# Side-chain swaps in a minibinder against CEBPZOS

The target is protein CEBPZOS from Cucujiformia.

Target sequence: MLIKNPKPAVRKWLKRGAVALFVIEGASFVGSYFLWYRVNTDRDTRKYLYQNYPSVLEAYYKIGETFDSQNQIRQIDLAYWNKES

Starting binder sequence: SHHELEAALRRAVRHFAEMLGMSEERERALFDFMRANAHNPEVMQHLIFPIILRAAGRGVSPEAIDEGTDLFVEYFRRVRQ

Predicted structure:
Amino acid sequence: MLIKNPKPAVRKWLKRGAVALFVIEGASFVGSYFLWYRVNTDRDTRKYLYQNYPSVLEAYYKIGETFDSQNQIRQIDLAYWNKES
Amino acid sequence: SHHELEAALRRAVRHFAEMLGMSEERERALFDFMRANAHNPEVMQHLIFPIILRAAGRGVSPEAIDEGTDLFVEYFRRVRQ
Repeated sequence: MLIKNPKPAVRKWLKRGAVALFVIEGASFVGSYFLWYRVNTDRDTRKYLYQNYPSVLEAYYKIGETFDSQNQIRQIDLAYWNKES
Repeated sequence: SHHELEAALRRAVRHFAEMLGMSEERERALFDFMRANAHNPEVMQHLIFPIILRAAGRGVSPEAIDEGTDLFVEYFRRVRQ
């Protein structure tokens, strides 16, 4: 057929797609990204992780703090949850 | 050094590839993508946390998740320097 050797721009798009498929292992990438979005934007979702998957929440805080030393989401969350109880 | 940065990334990627049962092709693609985008914190955050969520969903132990997290954190701390 017509196109044999895609140019660099097309190769870049193929590589991005390949990474997404391989990281997800056939599971829905959209589902995993949606969960990340909820963790990043919803304190109640983080409370669920705090109660049920604390290592995942710890990873979220550590990664955010690595990229932004002024990230205070951990401290704000813990203060908020202390007032709730 | 440059060699130490690539070795740190390879250790982090290898750790999660083993836990998720990723093929060598998938592992290499992930490594290459992360190396190419290492200076973009937003891209890296959008990539790493879904990996951690998937590991937790597959029942990977909290200790293994912490080890993998620390490997990625060390890599990105060095890149940001």

All structures and binding effects here are computed estimates that experiments would have to confirm.

## 1. Met22Tyr

Would the starting binder, our first reference, lose grip with Met22Tyr? No, its predicted grip stays about the same. Neither side chain makes a lasting target contact from this binder loop, which probably explains the indifference. Binder Ile52 picks up target Val56, but the reference is unchanged.

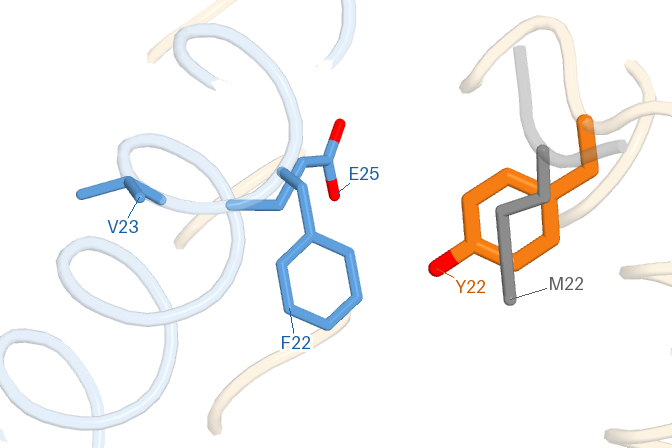
Met22Tyr, with the old side chain in gray, the new one in orange, and target Phe22, Val23 and Glu25 in blue. Here and below, any dashes link polar atoms that lie close in one sampled model; a bond that most other predictions lack is treated as absent in the text.

## 2. Arg26Ile/Arg58Tyr/Val73Glu

Which way does predicted affinity move with Arg26Ile/Arg58Tyr/Val73Glu? Downward, so the reference stays. In the reference, binder Arg26 in helix 2 lies against target Glu25, Val73 in helix 4 meets target Lys62 and Thr66, and Arg58 in helix 3 has no regular partner.

The new design cannot be placed reliably on the target. Removing a positive charge beside a glutamate or putting a carboxylate into a packed site could hurt, but no swap can be blamed individually.

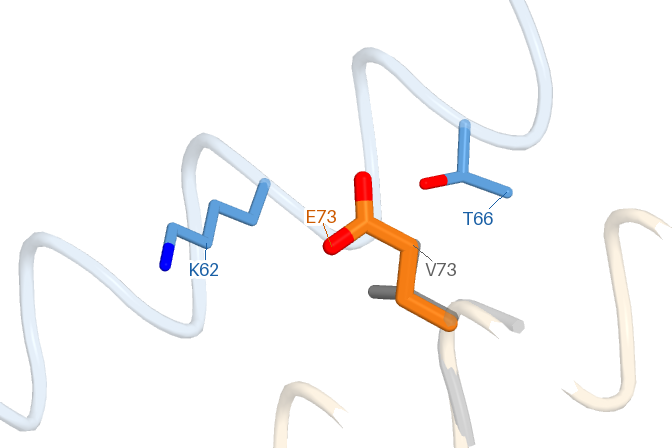
The Val73Glu swap with target Lys62 and Thr66.

## 3. Gly57Leu

Would ordering Gly57Leu give a better binder? Yes, a better one is predicted. Glycine at this helix 3 position makes no steady contact, whereas leucine reaches target Tyr53. Binder Ala56 also meets that tyrosine, and Ile52 gains target Val56.

Leucine may help by covering the aromatic ring, by stabilizing the helix, or both. This design becomes the reference.

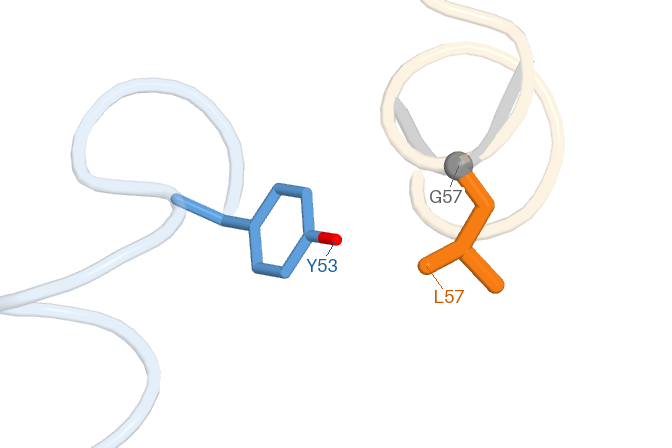
Gly57Leu beside target Tyr53, with the old binder laid onto the new pose.

## 4. Glu63Arg

Would Glu63Arg be preferred over the reference? No, neither is predicted to bind better, and the swap is left out. This helix 4 position has no stable target partner with either charge. Contacts from binder Gln45 to target Trp36 and from Leu57 to target Tyr53 disappear without evident cost, so the benefit of Leu57 may not rest on that contact alone.

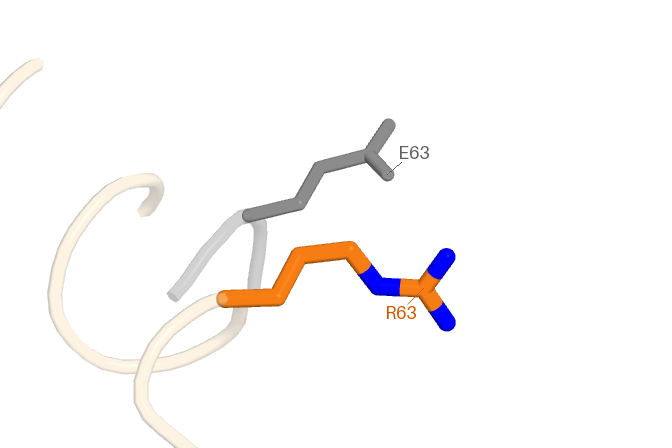
Glu63Arg, with no target residue close enough to be drawn.

## 5. Phe49Asn/Ile52Thr/Thr69Asn

Would the binder lose grip with Phe49Asn/Ile52Thr/Thr69Asn? Yes, its predicted grip loosens greatly. In the reference, helix 3 sets Phe49 against target Trp36, Val39, Val56 and Tyr60, and Ile52 against target Val56 and Ala59. Binder Thr69 in helix 4 meets target Ala59 and Lys62.

No dependable pose emerges for this design, and it is dropped. More polar side chains probably suit this largely hydrophobic surface poorly, though their separate effects are unknown.

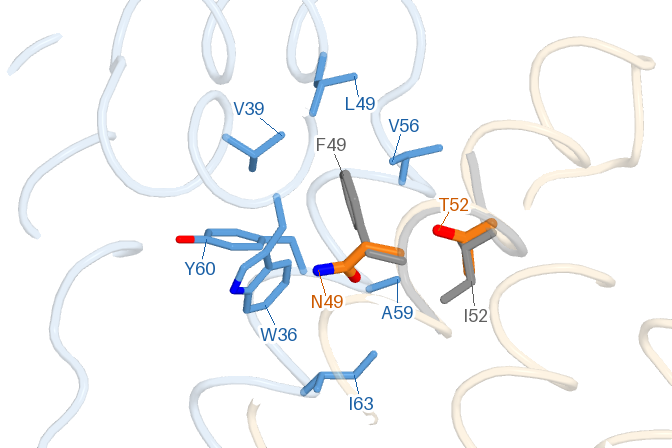
Phe49Asn and Ile52Thr laid onto the earlier pose, near target Trp36, Val39, Val56, Ala59 and Tyr60.

## 6. Ile65Thr

Where does predicted affinity go with Ile65Thr? Sharply downward, so Ile65 stays. Both side chains touch target Ser55 from helix 4, but the binder shifts its pose, parting Gln45 from target Trp36 and Ala56 from target Tyr53. The local contact does not explain the loss, which may instead reflect how this particular design settles on the target.

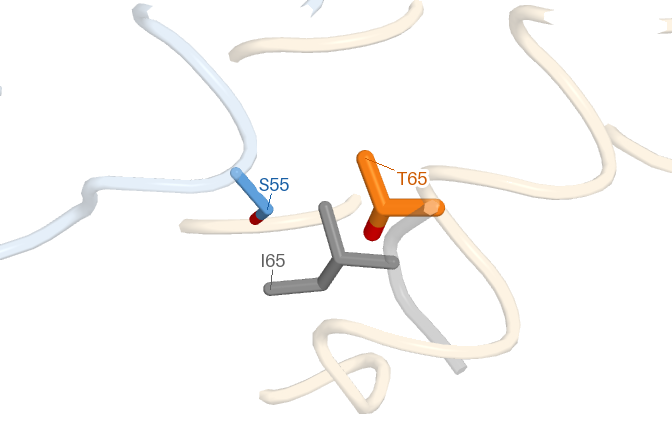
Ile65Thr beside target Ser55.

## 7. Pro50Thr

Would ordering Pro50Thr give a better binder? Yes, a far better one by prediction. Proline in helix 3 rests against target Ser32, and threonine keeps that contact while adding a hydrogen bond to it. Binder His46 gains hydrogen bonds to target Ser32 and the backbone of Tyr33, and binder Thr69 reaches target Ile63.

Threonine offers a hydroxyl and restores the backbone NH that proline lacks, so both polar pairing and a more regular helix may contribute. The reference now carries Pro50Thr/Gly57Leu.

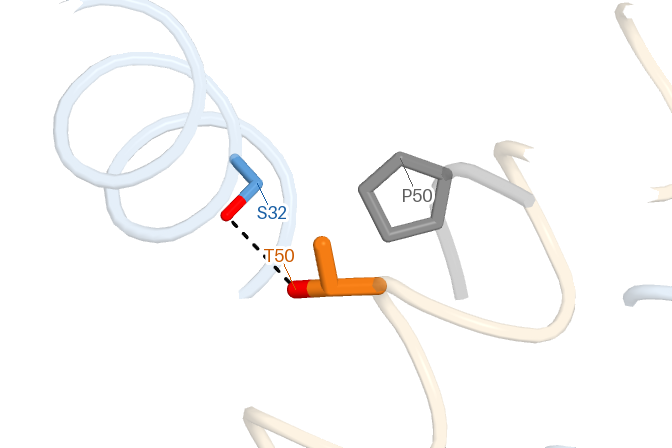
Pro50Thr beside target Ser32.

## 8. Arg80Gln

Would Arg80Gln be preferred for engaging the target? No, modelled binding is about equal, and Arg80 is retained. Either residue donates a hydrogen bond from helix 4 to the backbone of target Thr66, which suggests that the positive charge is dispensable.

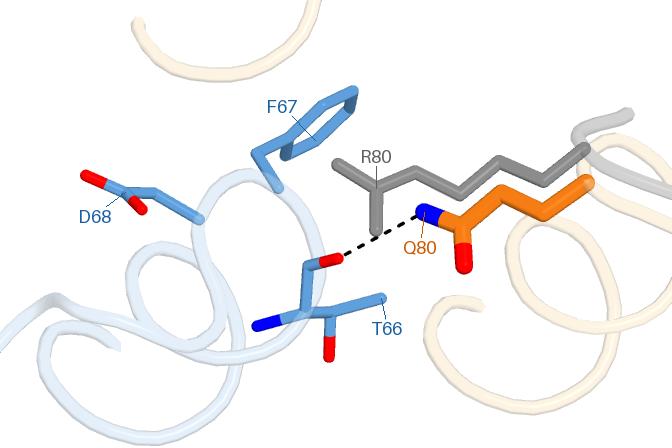
Arg80Gln with target Thr66, Phe67 and Asp68.

## 9. Ile65Thr

With Thr50 now in place, would Ile65Thr loosen the binder's grip? No, the predicted grip is about the same, and the reference stands. The contact with target Ser55 persists. Binder Met44 gains target Phe67, while binder Asp66 loses its salt bridge to target Lys62 and Thr69 leaves target Ile63.

The same swap is very costly in design 6. Perhaps Thr50 anchors the binder well enough to absorb it: a swap's effect can depend on the rest of the sequence.

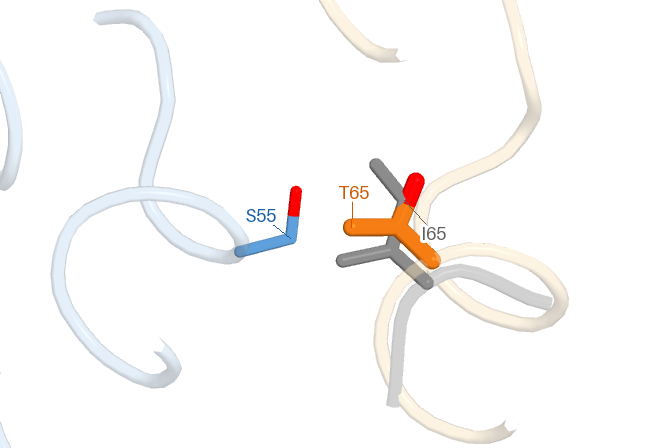
Ile65Thr with target Ser55.

## 10. Phe49Ile

Which way does computed affinity move with Phe49Ile? Downward, so Phe49 stays. Its ring nestles against target Trp36, Val39 and Val56, whereas isoleucine keeps Trp36 but trades the valines for target Tyr60 and Ile63. Hydrogen bonds from binder Thr50 to target Ser32 and from Arg80 to the target Thr66 backbone also vanish. The smaller, branched side chain probably fills this site less well than an aromatic ring.

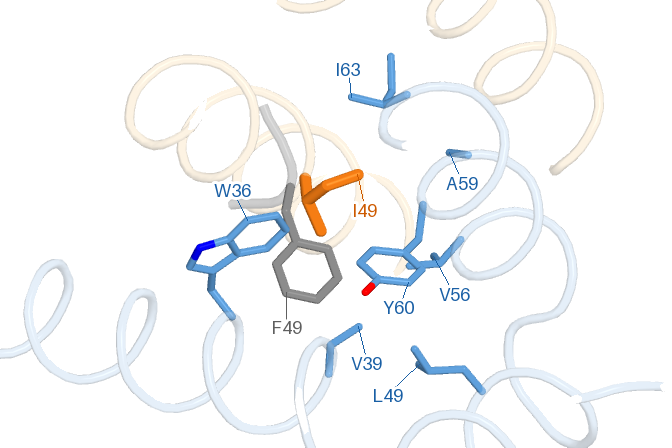
Phe49Ile among target Trp36, Val39, Val56, Tyr60 and Ile63.

## 11. Phe49Trp

Would ordering Phe49Trp give a better binder? No, an equivalent one is expected. Tryptophan preserves the contacts with target Trp36, Val39 and Val56, adds Ser32 and Leu35, and hydrogen-bonds to the Ser32 backbone. Binder Met44 and Ile48 gain target Phe67, and Leu53 gains target Ser32.

However, binder His46, Ile52 and Leu57 lose target Trp36, Val56 and Tyr53, respectively. The larger ring seems to fit, with gains and losses cancelling, and the reference keeps Phe49.

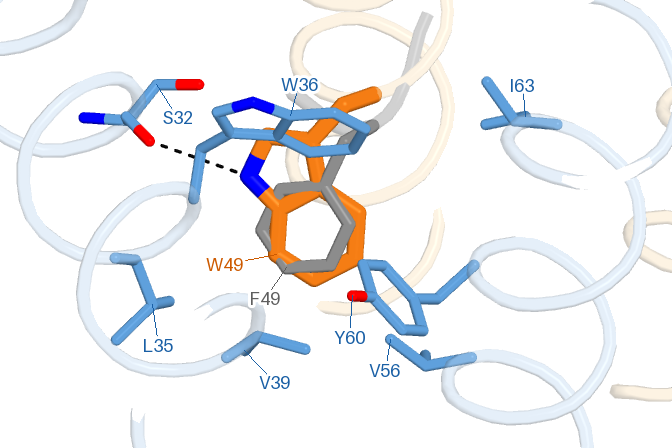
Phe49Trp among target Ser32, Leu35, Trp36, Val39 and Val56.

## 12. Arg54Leu/Pro62Leu/Val73Ser

Would Arg54Leu/Pro62Leu/Val73Ser be preferred over the reference? No, the reference is predicted to bind far better and is kept. In helix 3, Leu54 gives up arginine's salt bridge to target Glu25 and hydrogen bond to target Ser28. In helix 4, Leu62 sits against target Ser55, which proline only grazes. Ser73 hydrogen-bonds to target Thr66, where valine lightly brushes target Ile63 and Thr66.

Binder Phe49, Ile52 and Leu57 also lose target Val39, Val56 and Tyr53, respectively. Losing Arg54 is a plausible cause, but no design tests it alone.

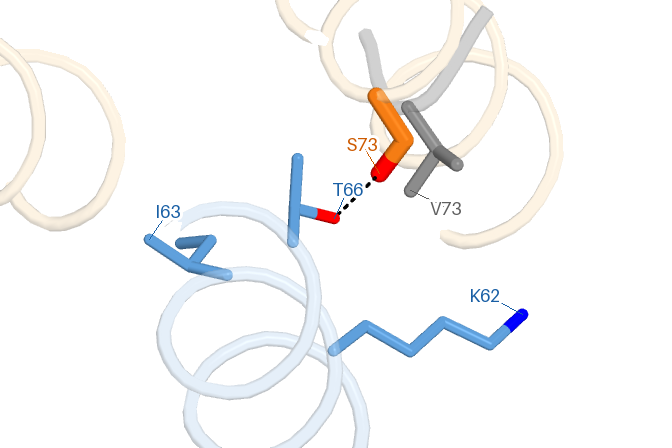
The Val73Ser swap with target Lys62, Ile63 and Thr66.

## 13. His46Ser

Would the binder lose grip with His46Ser? No, its modelled grip holds about level, leaving the reference as it is. Histidine in helix 3 touches target Phe29, Ser32, Tyr33 and Trp36, with hydrogen bonds to Ser32 and the Tyr33 backbone. Serine retains only the packing against Tyr33 and Trp36.

Other residues may compensate, since binder Phe33 reaches target Phe29 and binder Glu42 reaches target Tyr33 and Trp36.

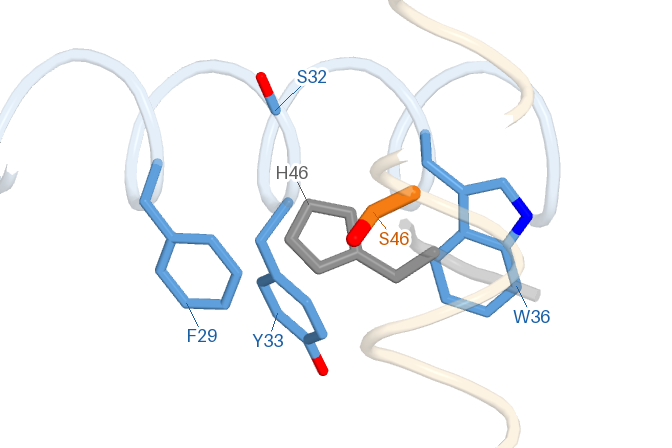
His46Ser with target Phe29, Ser32, Tyr33 and Trp36.

## 14. Asp70Gln

Where does predicted affinity go with Asp70Gln? Essentially nowhere, and Asp70 remains. Aspartate in helix 4 forms a salt bridge with target Lys62, which glutamine hardly reaches. The pair seems to add little, perhaps because water competes for both charges.

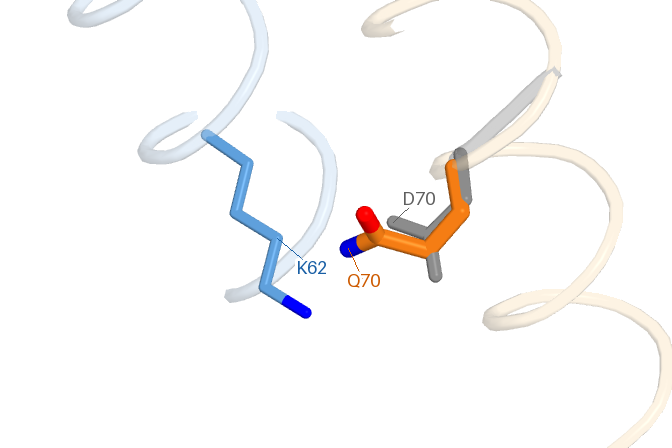
Asp70Gln beside target Lys62.

## 15. Ile48Gly/Ile52Met/Phe76Ile

Would ordering Ile48Gly/Ile52Met/Phe76Ile give a better binder? Yes, the prediction is a better binder. In helix 3, Gly48 surrenders most of isoleucine's contact with target Ile63, and Met52 keeps target Ala59 but not Val56. In helix 4, Ile76 touches target Thr66 as well as Phe67, the old ring's partner.

Binder Glu42 gains a hydrogen bond to target Tyr33 and contact with Trp36, and binder Met44 meets target Phe67, although helix 4 loses some links, including the Asp66 salt bridge to target Lys62. Repacking may seat the helices better, but the credit cannot be divided. All three swaps enter the reference.

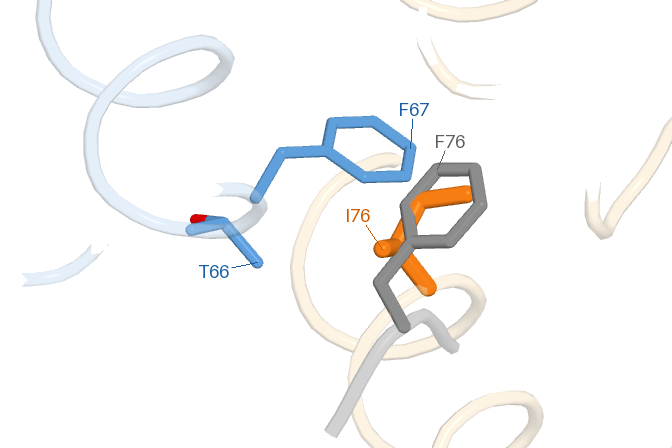
The Phe76Ile swap with target Thr66 and Phe67.

## 16. Arg26Lys

Would Arg26Lys be preferred over this reference? No, neither has the edge in predicted binding, so Arg26 stays. Both side chains form a salt bridge from helix 2 to target Glu25, suggesting that either positive residue serves.

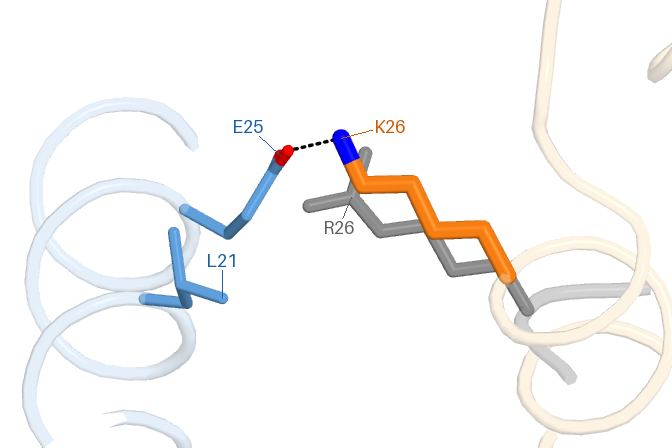
Arg26Lys with target Leu21 and Glu25.

## 17. Gln45Glu

Would the binder lose grip with Gln45Glu? No, its computed grip is about the same, and the swap is not adopted. Both residues lie against target Trp36, Ile63 and Phe67 from helix 3, so their similar shape seems to matter more than their charge.

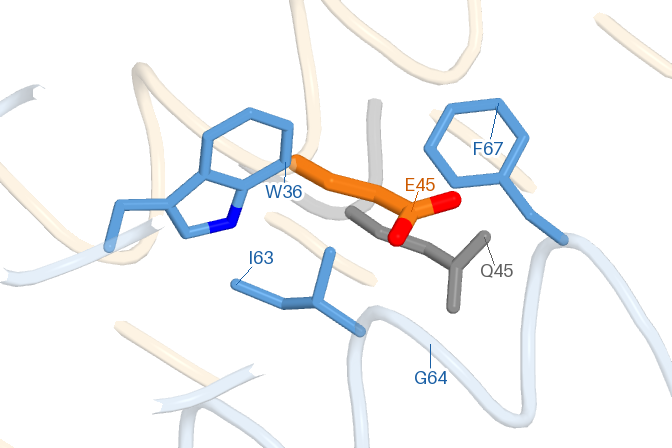
Gln45Glu with target Trp36, Ile63, Gly64 and Phe67.

## What the target wants from a binder

The best design overall is design 15, which carries Ile48Gly/Pro50Thr/Ile52Met/Gly57Leu/Phe76Ile and is predicted to bind far better than the start.

Final sequence: SHHELEAALRRAVRHFAEMLGMSEERERALFDFMRANAHNPEVMQHLGFTIMLRAALRGVSPEAIDEGTDLFVEYIRRVRQ

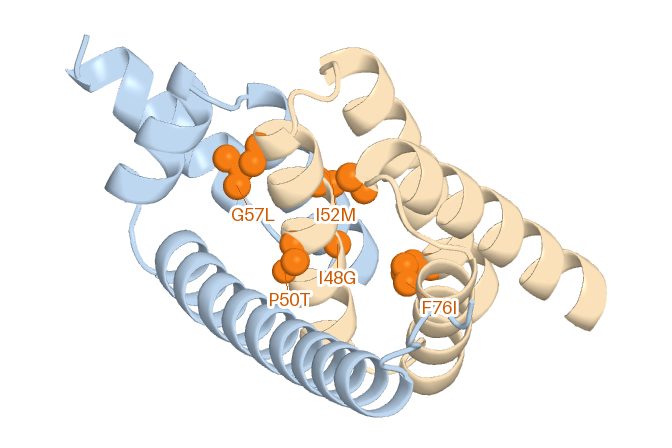
The final complex, with the target in pale blue, the binder in pale orange and the side chains that differ from the start as orange spheres.

The predictions favor an interface built around binder helix 3. Position 49 does best with an aromatic ring against target Trp36, Val39 and Val56. Threonine is much preferred to proline at 50, beside target Ser32, and leucine to glycine at 57, near target Tyr53. Helix 4 covers target Lys62, Ile63, Thr66 and Phe67 through Thr69, Val73 and Ile76, the last supported only together with Gly48 and Met52.

Binder positions 22, 26, 45, 46, 63, 70 and 80 tolerate the swaps tried, with no predicted gain. The predictions disfavor isoleucine at 49, making 49, 52 and 69 more polar together, and combinations that remove an arginine facing target Glu25 while making 73 polar. Isoleucine is the safer choice at 65, where threonine is tolerated only with Thr50 present.